Antibody Fv variants against an ArsR-type helix-turn-helix protein

The target is an HTH arsR-type domain-containing protein, and the sequence used here may be just one domain of it. The binder, an antibody Fv, sits on a site made mostly of helices and their adjoining loops.

Target sequence: MDAQQRNQLAALFHALADPTRLQILEHLKIGEHKVKDLTEHLGLAQSTVSAHLACLRDSELVSVRTQGRASMYSLNDSPQLEQVLSKAGELSRPGITAHHWNEQHPHAEAEK

Starting Fv: VH: QVQLVQSGAEVKKPGASVKVSCKAFGYTFTSYIIHWVRQAPGQGLEWVGWINPKFGLTNYAQKFQGRVTMTRDTSISTAYMELSRLRSDDTAVYYCARQELSRYSLDIWGQGTMVTVSS VL: DIQMTQSPSSVSASVGDRVTIACRASESIFKFLNWYQQRPGKAPQLLIYAASKLESGVPSRFSGSGSGTDFTLTINSLQPEDFATYYCQQGYFTILTFGGGTKLEIK

Here is the predicted structure of the unmutated complex.
């Protein structure tokens, strides 16, 4: 894997490294959605959902089309994405939690 | 007219497999997810799984993992559910149903396919 | 896994009565609850989506209410054709979960 391939793969995993974006992708597996419909299922502000969708679109994980005044989002290469997420889920064991920087470095420059 | 039409009743022996078909009419088949739901005689509704016809992506209820396979043929707008290693408690009516995307409800149902498993 | 509990499991009522059926989710599903009617020997039919919205063609004597974990289906002025089993279903997650059903018998 060369440096460009590493950077591209890292960008993909960065787009996936958010619980809300993973939840959006789960809903888009069942079909195309308006932003408004996703906000109702997620219980989040529309601006927050739109920002997550933009992140996913910039990583080419989703596409957008216009229908009237609505933006309709859908998955791109869903089978490949499902395989990645399925294998990542096999690596993810019960008890795995995000490790916060402050827990490892309690005296870091954090002011709190 | 939007409708789902299923294949006819089947009688199978324990250990066999069954493949039920569900043909879609009157709408764009690849735009809507298809669920499979079964109902044993005198019992309630039990979700088996879904297929996204556009991608062939599936999700199965845990109870059926390893025994169920859902497929589709987009050229004939038909979804399939295959259940293997049949046993007597698989005797049920098997329904296909279309999910309305924005409402996550099953707005169109097939007529059902009776599968009887008896020795 | 989310559990959907319906009560009662069966009810007998007369034509013209008001009947109320309850559905409880084991965790919040907000307003994402659907109701189905299944007449004997027939496929289920969607009655209500999003807790309270009637599907096209459903008579106005049917109504739904609730949000979060507690939901009700109400049939005002019960008719002979309402003899059926009623199911709730959560439409919040990408998997489906049905309630156990409520069998309505007309006297």
């Amino acid at each position: 894997m060369d440096a460009q391939q590493r950077n591209q793969l890292a960008a993909l995993f960065h787009a996936l490294a958010d619980p809300t974006r993973l939840q959006i992708l789960e809903h888009l597996k069942i079909g195309e959605h308006k932003v408004k419909d996703l906000t109702e299922h997620l219980g989040l502000a529309q601006s927050t959902v739109s920002a997550h969708l933009a992140c996913l679109r910039d990583s080419e994980l989703v596409s957008v089309r216009t229908q009237g005044r609505a933006s309709m989002y859908s998955l791109n290469d869903s089978p490949q994405l499902e395989q990645v997420l399925s294998k990542a889920g096999e690596l993810s064991r019960p008890g795995i939690t995000a490790h916060h920087w402050n827990e490892q470095h309690p005296h870091a420059e954090a002011e709190k | 007219q939007v409708q789902l039409v299923q294949s006819g009743a089947e009688v199978k022996k324990p250990g066999a497999s069954v493949k039920v078909s569900c043909k879609a009419f009157g709408y764009t088949f690849t735009s809507y997810i298809i669920h499979w739901v079964r109902q044993a005689p005198g019992q309630g509704l039990e979700w088996v799984g879904w297929i996204n016809p556009k991608f062939g992506l599936t999700n199965y209820a845990q109870k059926f993992q390893g025994r169920v396979t859902m497929t589709r043929d987009t050229s004939i707008s038909t979804a399939y559910m295959e259940l293997s290693r049949l046993r007597s408690d698989d005797t049920a009516v098997y329904y296909c149903a279309r999910q309305e995307l924005s409402r996550y409800s099953l707005d169109i149902w097939g007529q059902g396919t009776m599968v009887t498993v008896s020795s | 896994d989310i559990q959907m509990t319906q009560s009662p499991s069966s009810v007998s009522a007369s034509v013209g009565d008001r009947v109320t059926i309850a559905c409880r989710a084991s965790e919040s599903i907000f307003k994402f609850l659907n109701w189905y009617q299944q007449r004997p020997g027939k496929a289920p039919q969607l009655l209500i989506y999003a807790a309270s919205k009637l599907e096209s063609g459903v008579p106005s004597r049917f109504s739904g209410s609730g949000s979060g974990t507690d939901f009700t289906l109400t049939i005002n002025s019960l008719q002979p054709e309402d003899f059926a089993t009623y199911y709730c279903q959560q439409g919040y997650f990408t998997i489906l979960t049905f309630g156990g059903g409520t069998k309505l018998e007309i006297k």

All structures and binding effects here are computed, so measurements could tell a different story. Binder residues are marked HC (heavy chain) or LC (light chain), and numbering is sequential along each chain rather than following an antibody scheme. Each variant is compared with the template, meaning the best design so far.

1. HC Y104F removes the hydroxyl from a CDR-H3 tyrosine that hydrogen-bonds to target His27 and His33 and packs against both, plus Ile30 and His41. Predicted binding is far weaker. The complex can no longer be modelled reliably, and since the ring is retained, the hydroxyl's hydrogen bonds are probably what is missing.

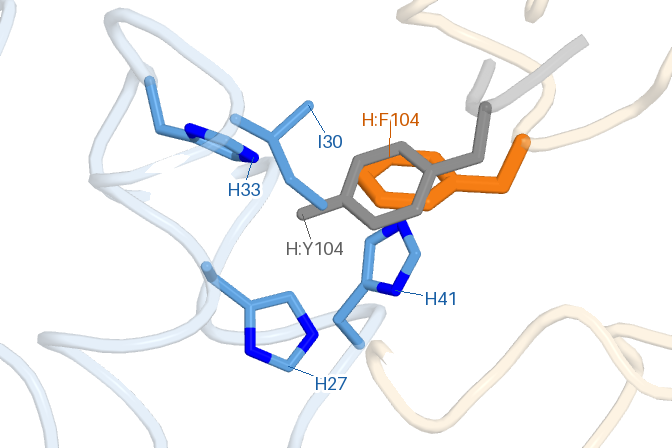
HC Y104F, with the old side chain in gray, the new in orange, and target His27, Ile30, His33 and His41 in blue. Here and below, any dashes link polar atoms that lie close in one sampled model; the text goes by what most predictions agree on, which may be fewer bonds.

2. LC T94F replaces a CDR-L3 threonine that hydrogen-bonds to target Glu26 and lies against Glu26, His27 and Ile30. The variant ranks far worse. Its placement is uncertain, but a phenyl ring cannot make that bond and may be too large for the space.

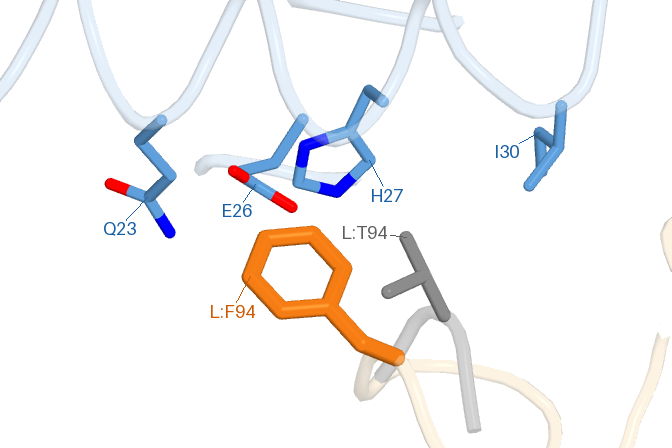
LC T94F beside target Gln23, Glu26, His27 and Ile30.

3. LC T94Y puts tyrosine in place of the same threonine, next to target Glu26, His27 and Ile30. It scores far below the template, with no dependable binding geometry. Having a hydroxyl is apparently not enough when it sits at the end of a bulky ring.

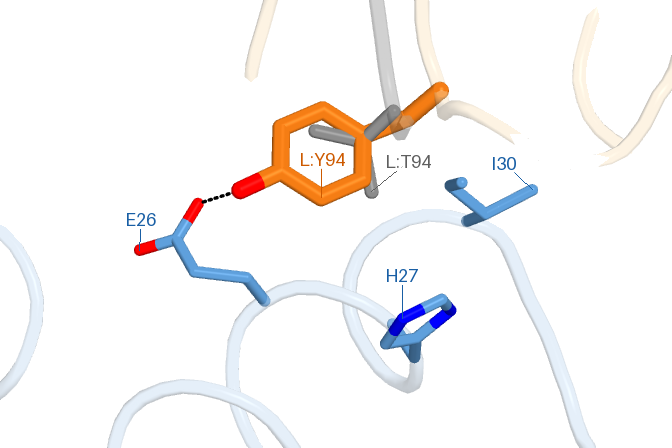
LC T94Y with target Glu26, His27 and Ile30.

4. HC F55Y adds a hydroxyl to a CDR-H2 ring resting on target Ser78 and Pro79, while LC T94N changes the threonine bonded to target Glu26. The pair is predicted to be very damaging, and its contacts are unresolved. Asparagine may fit less snugly than the branched threonine, though either mutation could be responsible.

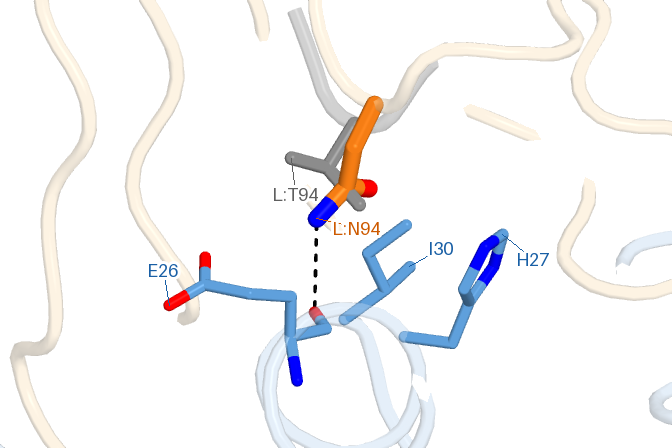
LC T94N near target Glu26, His27 and Ile30.

5. HC S102T alters a CDR-H3 serine that grazes target Asp37 and His41, and HC Y104S shortens the tyrosine bridging target His27 and His33. Together they rank far worse, without a trustworthy pose. Serine probably cannot reach the tyrosine's partners, and the effect of HC S102T cannot be separated out.

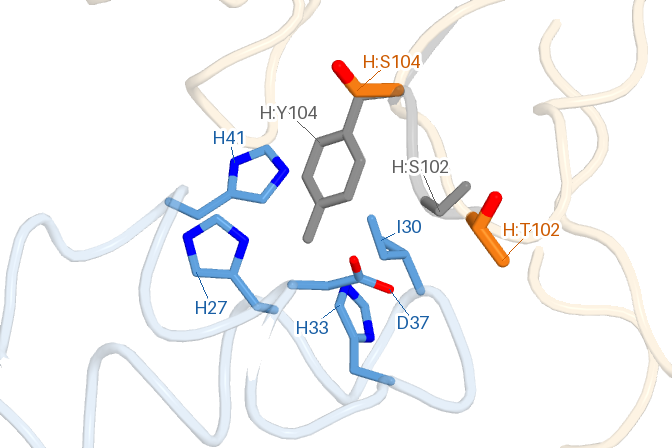
HC Y104S and S102T, laid onto the template's pose, with target His27, Ile30, His33, Asp37 and His41.

6. LC F32H changes a CDR-L1 ring lying on target Glu40 and His41. It comes with LC Y92T, at a CDR-L3 tyrosine that contacts target His41 and hydrogen-bonds to its backbone. Predicted binding is weaker. The new contacts are uncertain, but two smaller side chains may cover that histidine less well.

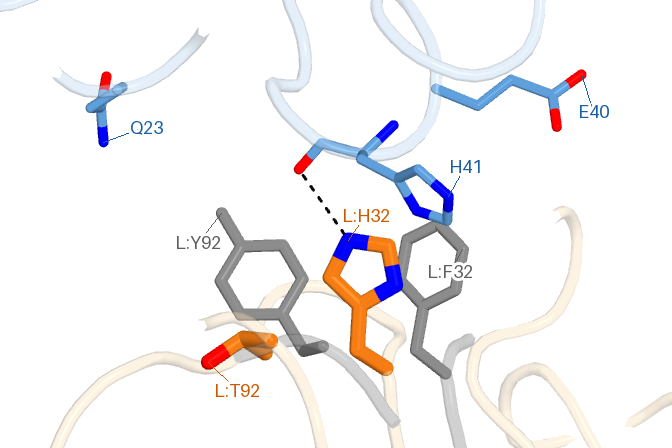
LC F32H and Y92T with target Gln23, Glu40 and His41.

7. HC F55Y, at the ring touching target Ser78 and Pro79, is now paired with LC G91N, at a CDR-L3 glycine just brushing target His41. This scores far below the template and has no well-defined docking. Asparagine could crowd the loop, or the added hydroxyl could be poorly accommodated, but neither is tested alone.

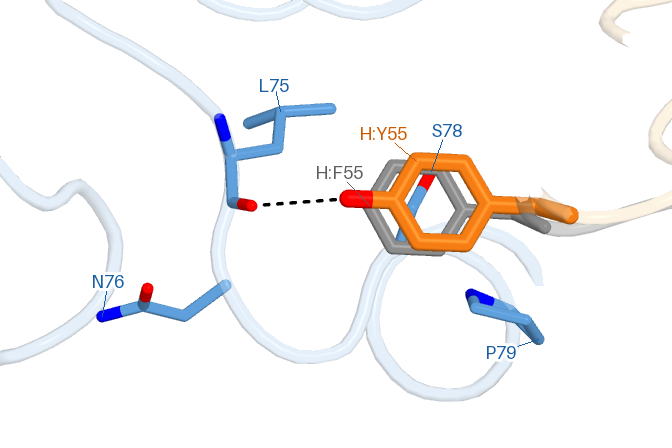
HC F55Y with target Leu75, Asn76, Ser78 and Pro79.

8. LC G91R gives that glycine, at the edge of target His41, a long, charged side chain. It is predicted to diminish binding greatly. No reliable complex emerges, which suggests that the position lacks room or needs glycine's backbone freedom.

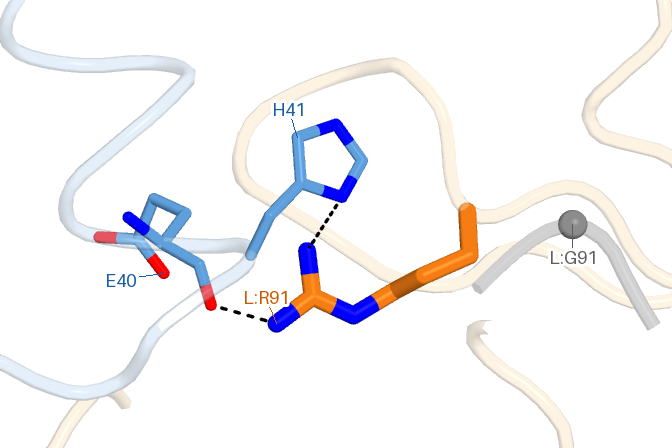
LC G91R next to target Glu40 and His41.

9. HC Y104I places a branched aliphatic residue where tyrosine meets target His27, Ile30, His33 and His41. It ranks far worse, and the Fv cannot be positioned with confidence. Hydrophobicity alone seems unable to replace a flat ring with a polar tip.

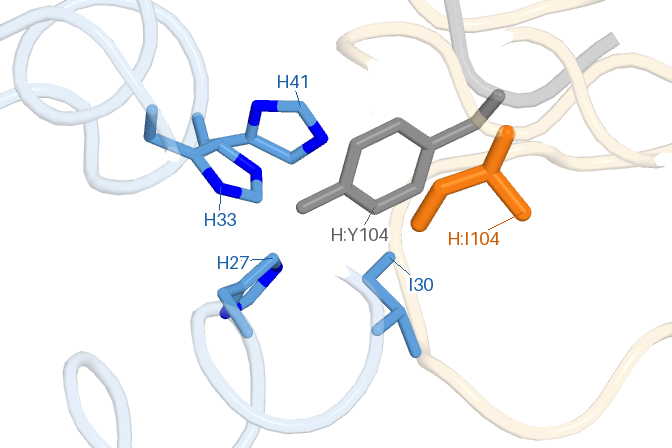
HC Y104I among target His27, Ile30, His33 and His41.

10. HC I33V trims one carbon from a CDR-H1 side chain in contact with target Ile30. Predicted binding is stronger, and this becomes the template. Valine keeps that contact, while a salt bridge from LC Lys31 to target Glu40 disappears. The contacts do not explain the gain, although the smaller residue might let its neighbours settle more comfortably.

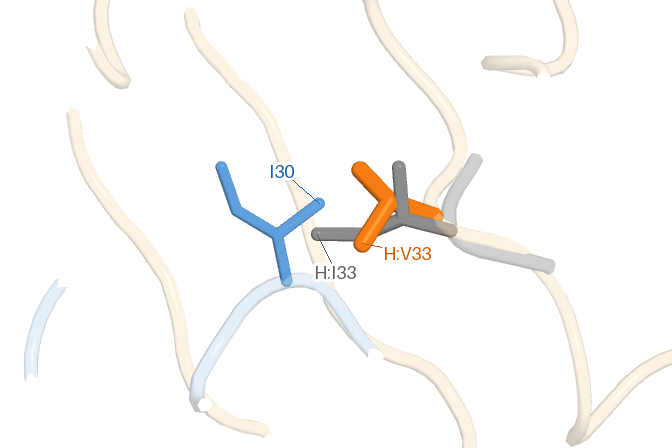
HC I33V against target Ile30.

11. LC Y92L substitutes leucine for the tyrosine that lies against target His41 and bonds to its backbone. The mutation is predicted to be tolerated, ranking about the same, so the template is unchanged. Leucine still covers the histidine and hydrogen-bonds to it through its own backbone, suggesting that an aromatic ring is optional here.

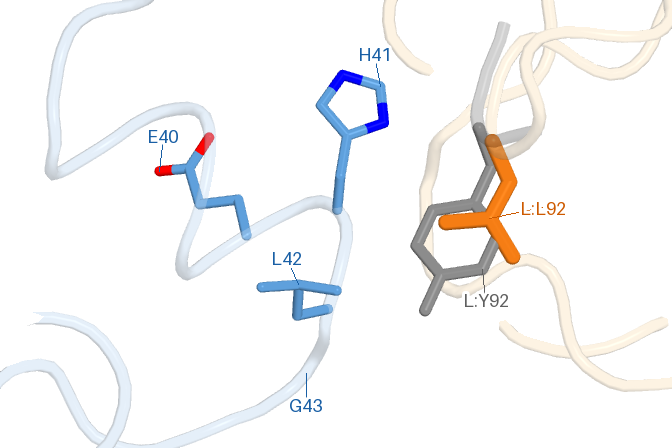
LC Y92L with target Glu40, His41, Leu42 and Gly43.

12. HC Y104L replaces the tyrosine that, in this template, bonds to target His27 and His33 and rests against His27, Ile30 and His41. The result is far weaker predicted binding, with no settled pose. Like phenylalanine and isoleucine, leucine offers the histidines no side-chain hydrogen bond, which is the likely problem.

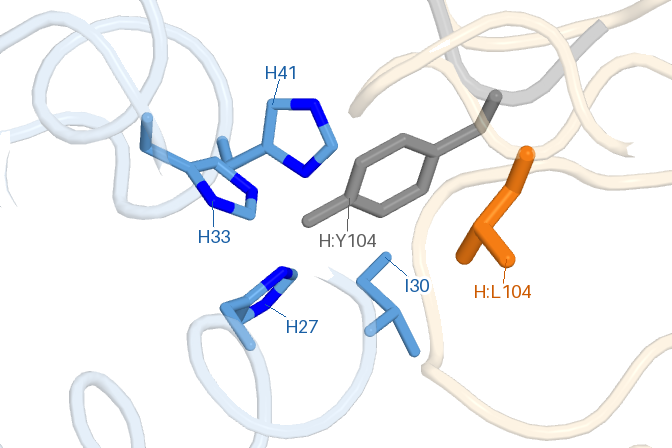
HC Y104L with target His27, Ile30, His33 and His41.

13. HC L57A cuts back a CDR-H2 leucine touching target Lys29 and Glu82, and HC S102Q lengthens a serine whose backbone now hydrogen-bonds to target His41. The combination ranks far worse, leaving the interface uncertain. Lost packing from the first mutation, crowding from the second, or both could account for it.

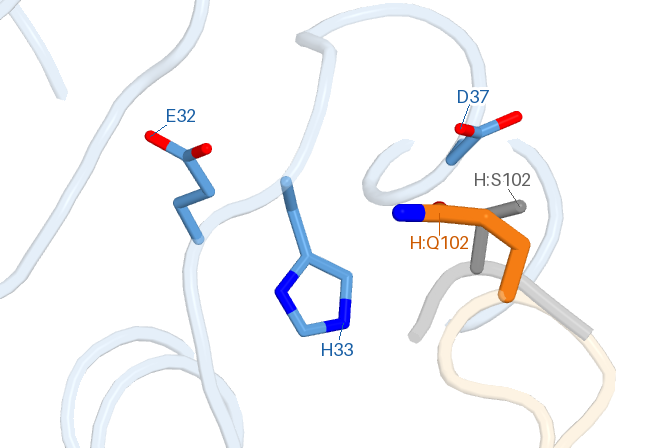
HC S102Q near target Glu32, His33 and Asp37.

14. HC Q99L exchanges a CDR-H3 glutamine that only skims target Ile30 for leucine. It is predicted to boost binding and is carried forward. Leucine packs against that isoleucine, and nearby HC Leu101 gains contacts with target Gly31 and His33. A nonpolar side chain probably suits this hydrophobic spot better than an amide, which is costly to bury without a partner.

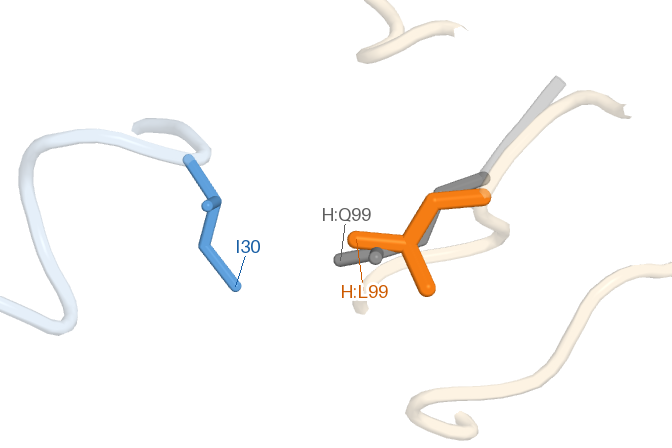
HC Q99L beside target Ile30.

15. LC Y92L is combined with LC F93N. In this template the tyrosine hydrogen-bonds to target Gln23 and holds His41 through packing and a bond from its own backbone, while the phenylalanine has no consistent target contact. The variant scores above the template and replaces it. LC Leu92 keeps both interactions with target His41, LC Asn93 lightly touches target His27, and LC Phe30 now reaches target Gly43. The bond to target Gln23 is gone, and LC Thr94 loses its bond and packing with target Glu26. Removing an unengaged aromatic ring may let the loop adjust, but LC Y92L was neutral on a different template, so the credit stays with the pair.

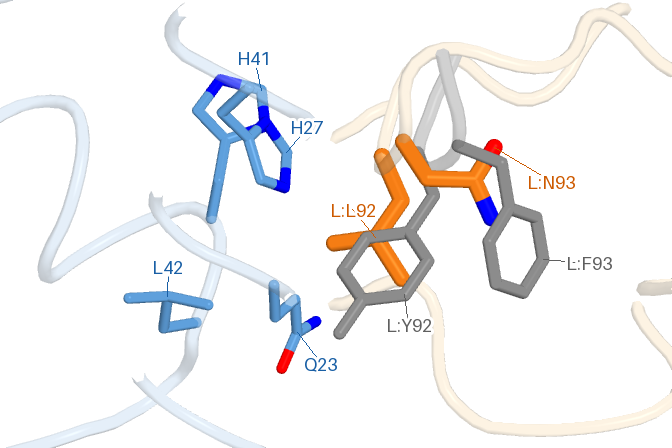
LC Y92L and F93N with target Gln23, His27, His41 and Leu42.

16. HC Y104P replaces the tyrosine bonded to target His27 and His33, and LC F32T replaces the ring over target Glu40 and His41. This is predicted to be severely damaging, and no credible pose results. Both mutations remove rings that cover target His41, and proline may also distort CDR-H3, but their shares are unknown.

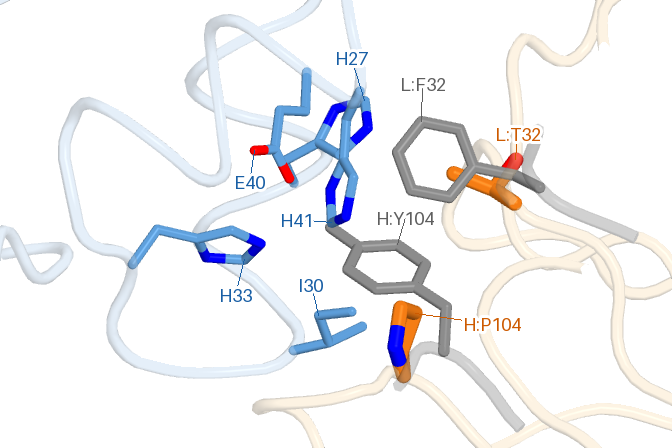
HC Y104P and LC F32T with target His27, Ile30, His33, Glu40 and His41.

The best design is variant 15, which carries HC I33V, HC Q99L, LC Y92L and LC F93N. It ranks far better than the start, and its interface is modelled with confidence.

Final Fv: VH: QVQLVQSGAEVKKPGASVKVSCKAFGYTFTSYVIHWVRQAPGQGLEWVGWINPKFGLTNYAQKFQGRVTMTRDTSISTAYMELSRLRSDDTAVYYCARLELSRYSLDIWGQGTMVTVSS VL: DIQMTQSPSSVSASVGDRVTIACRASESIFKFLNWYQQRPGKAPQLLIYAASKLESGVPSRFSGSGSGTDFTLTINSLQPEDFATYYCQQGLNTILTFGGGTKLEIK

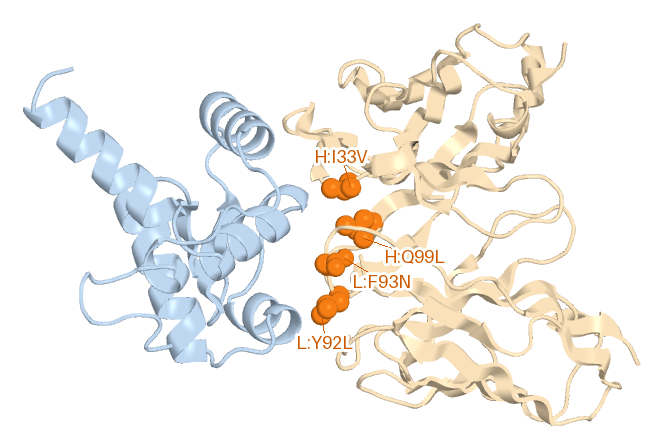
The final complex, with the target in pale blue, the binder in pale orange, and side chains that differ from the start as orange spheres.

Against this target, the predictions most clearly favor tyrosine at HC 104, where it bridges target His27 and His33 and packs against Ile30 and His41. Every variant lacking it ranks far worse, even with phenylalanine. They also favor a nonpolar cluster around target Ile30, made of the aliphatic HC Val33, Leu99 and Leu101 and the aromatic HC Trp50. Alongside it, HC Asn52 bonds to the backbone of target Lys29, HC Leu57 meets target Lys29 and Glu82, and HC Phe55 rests on target Asp77, though none of these three is tested alone.

On the light chain, the predictions favor covering target His41 with LC Phe32 and a sizeable hydrophobic residue at LC 92, with leucine ranking best when paired with LC Asn93. They favor keeping glycine at LC 91 and the compact threonine at LC 94, which stays against target His27 and Ile30 even without its bond to Glu26. Bulky side chains at those two positions are best avoided, as is any replacement of HC Tyr104.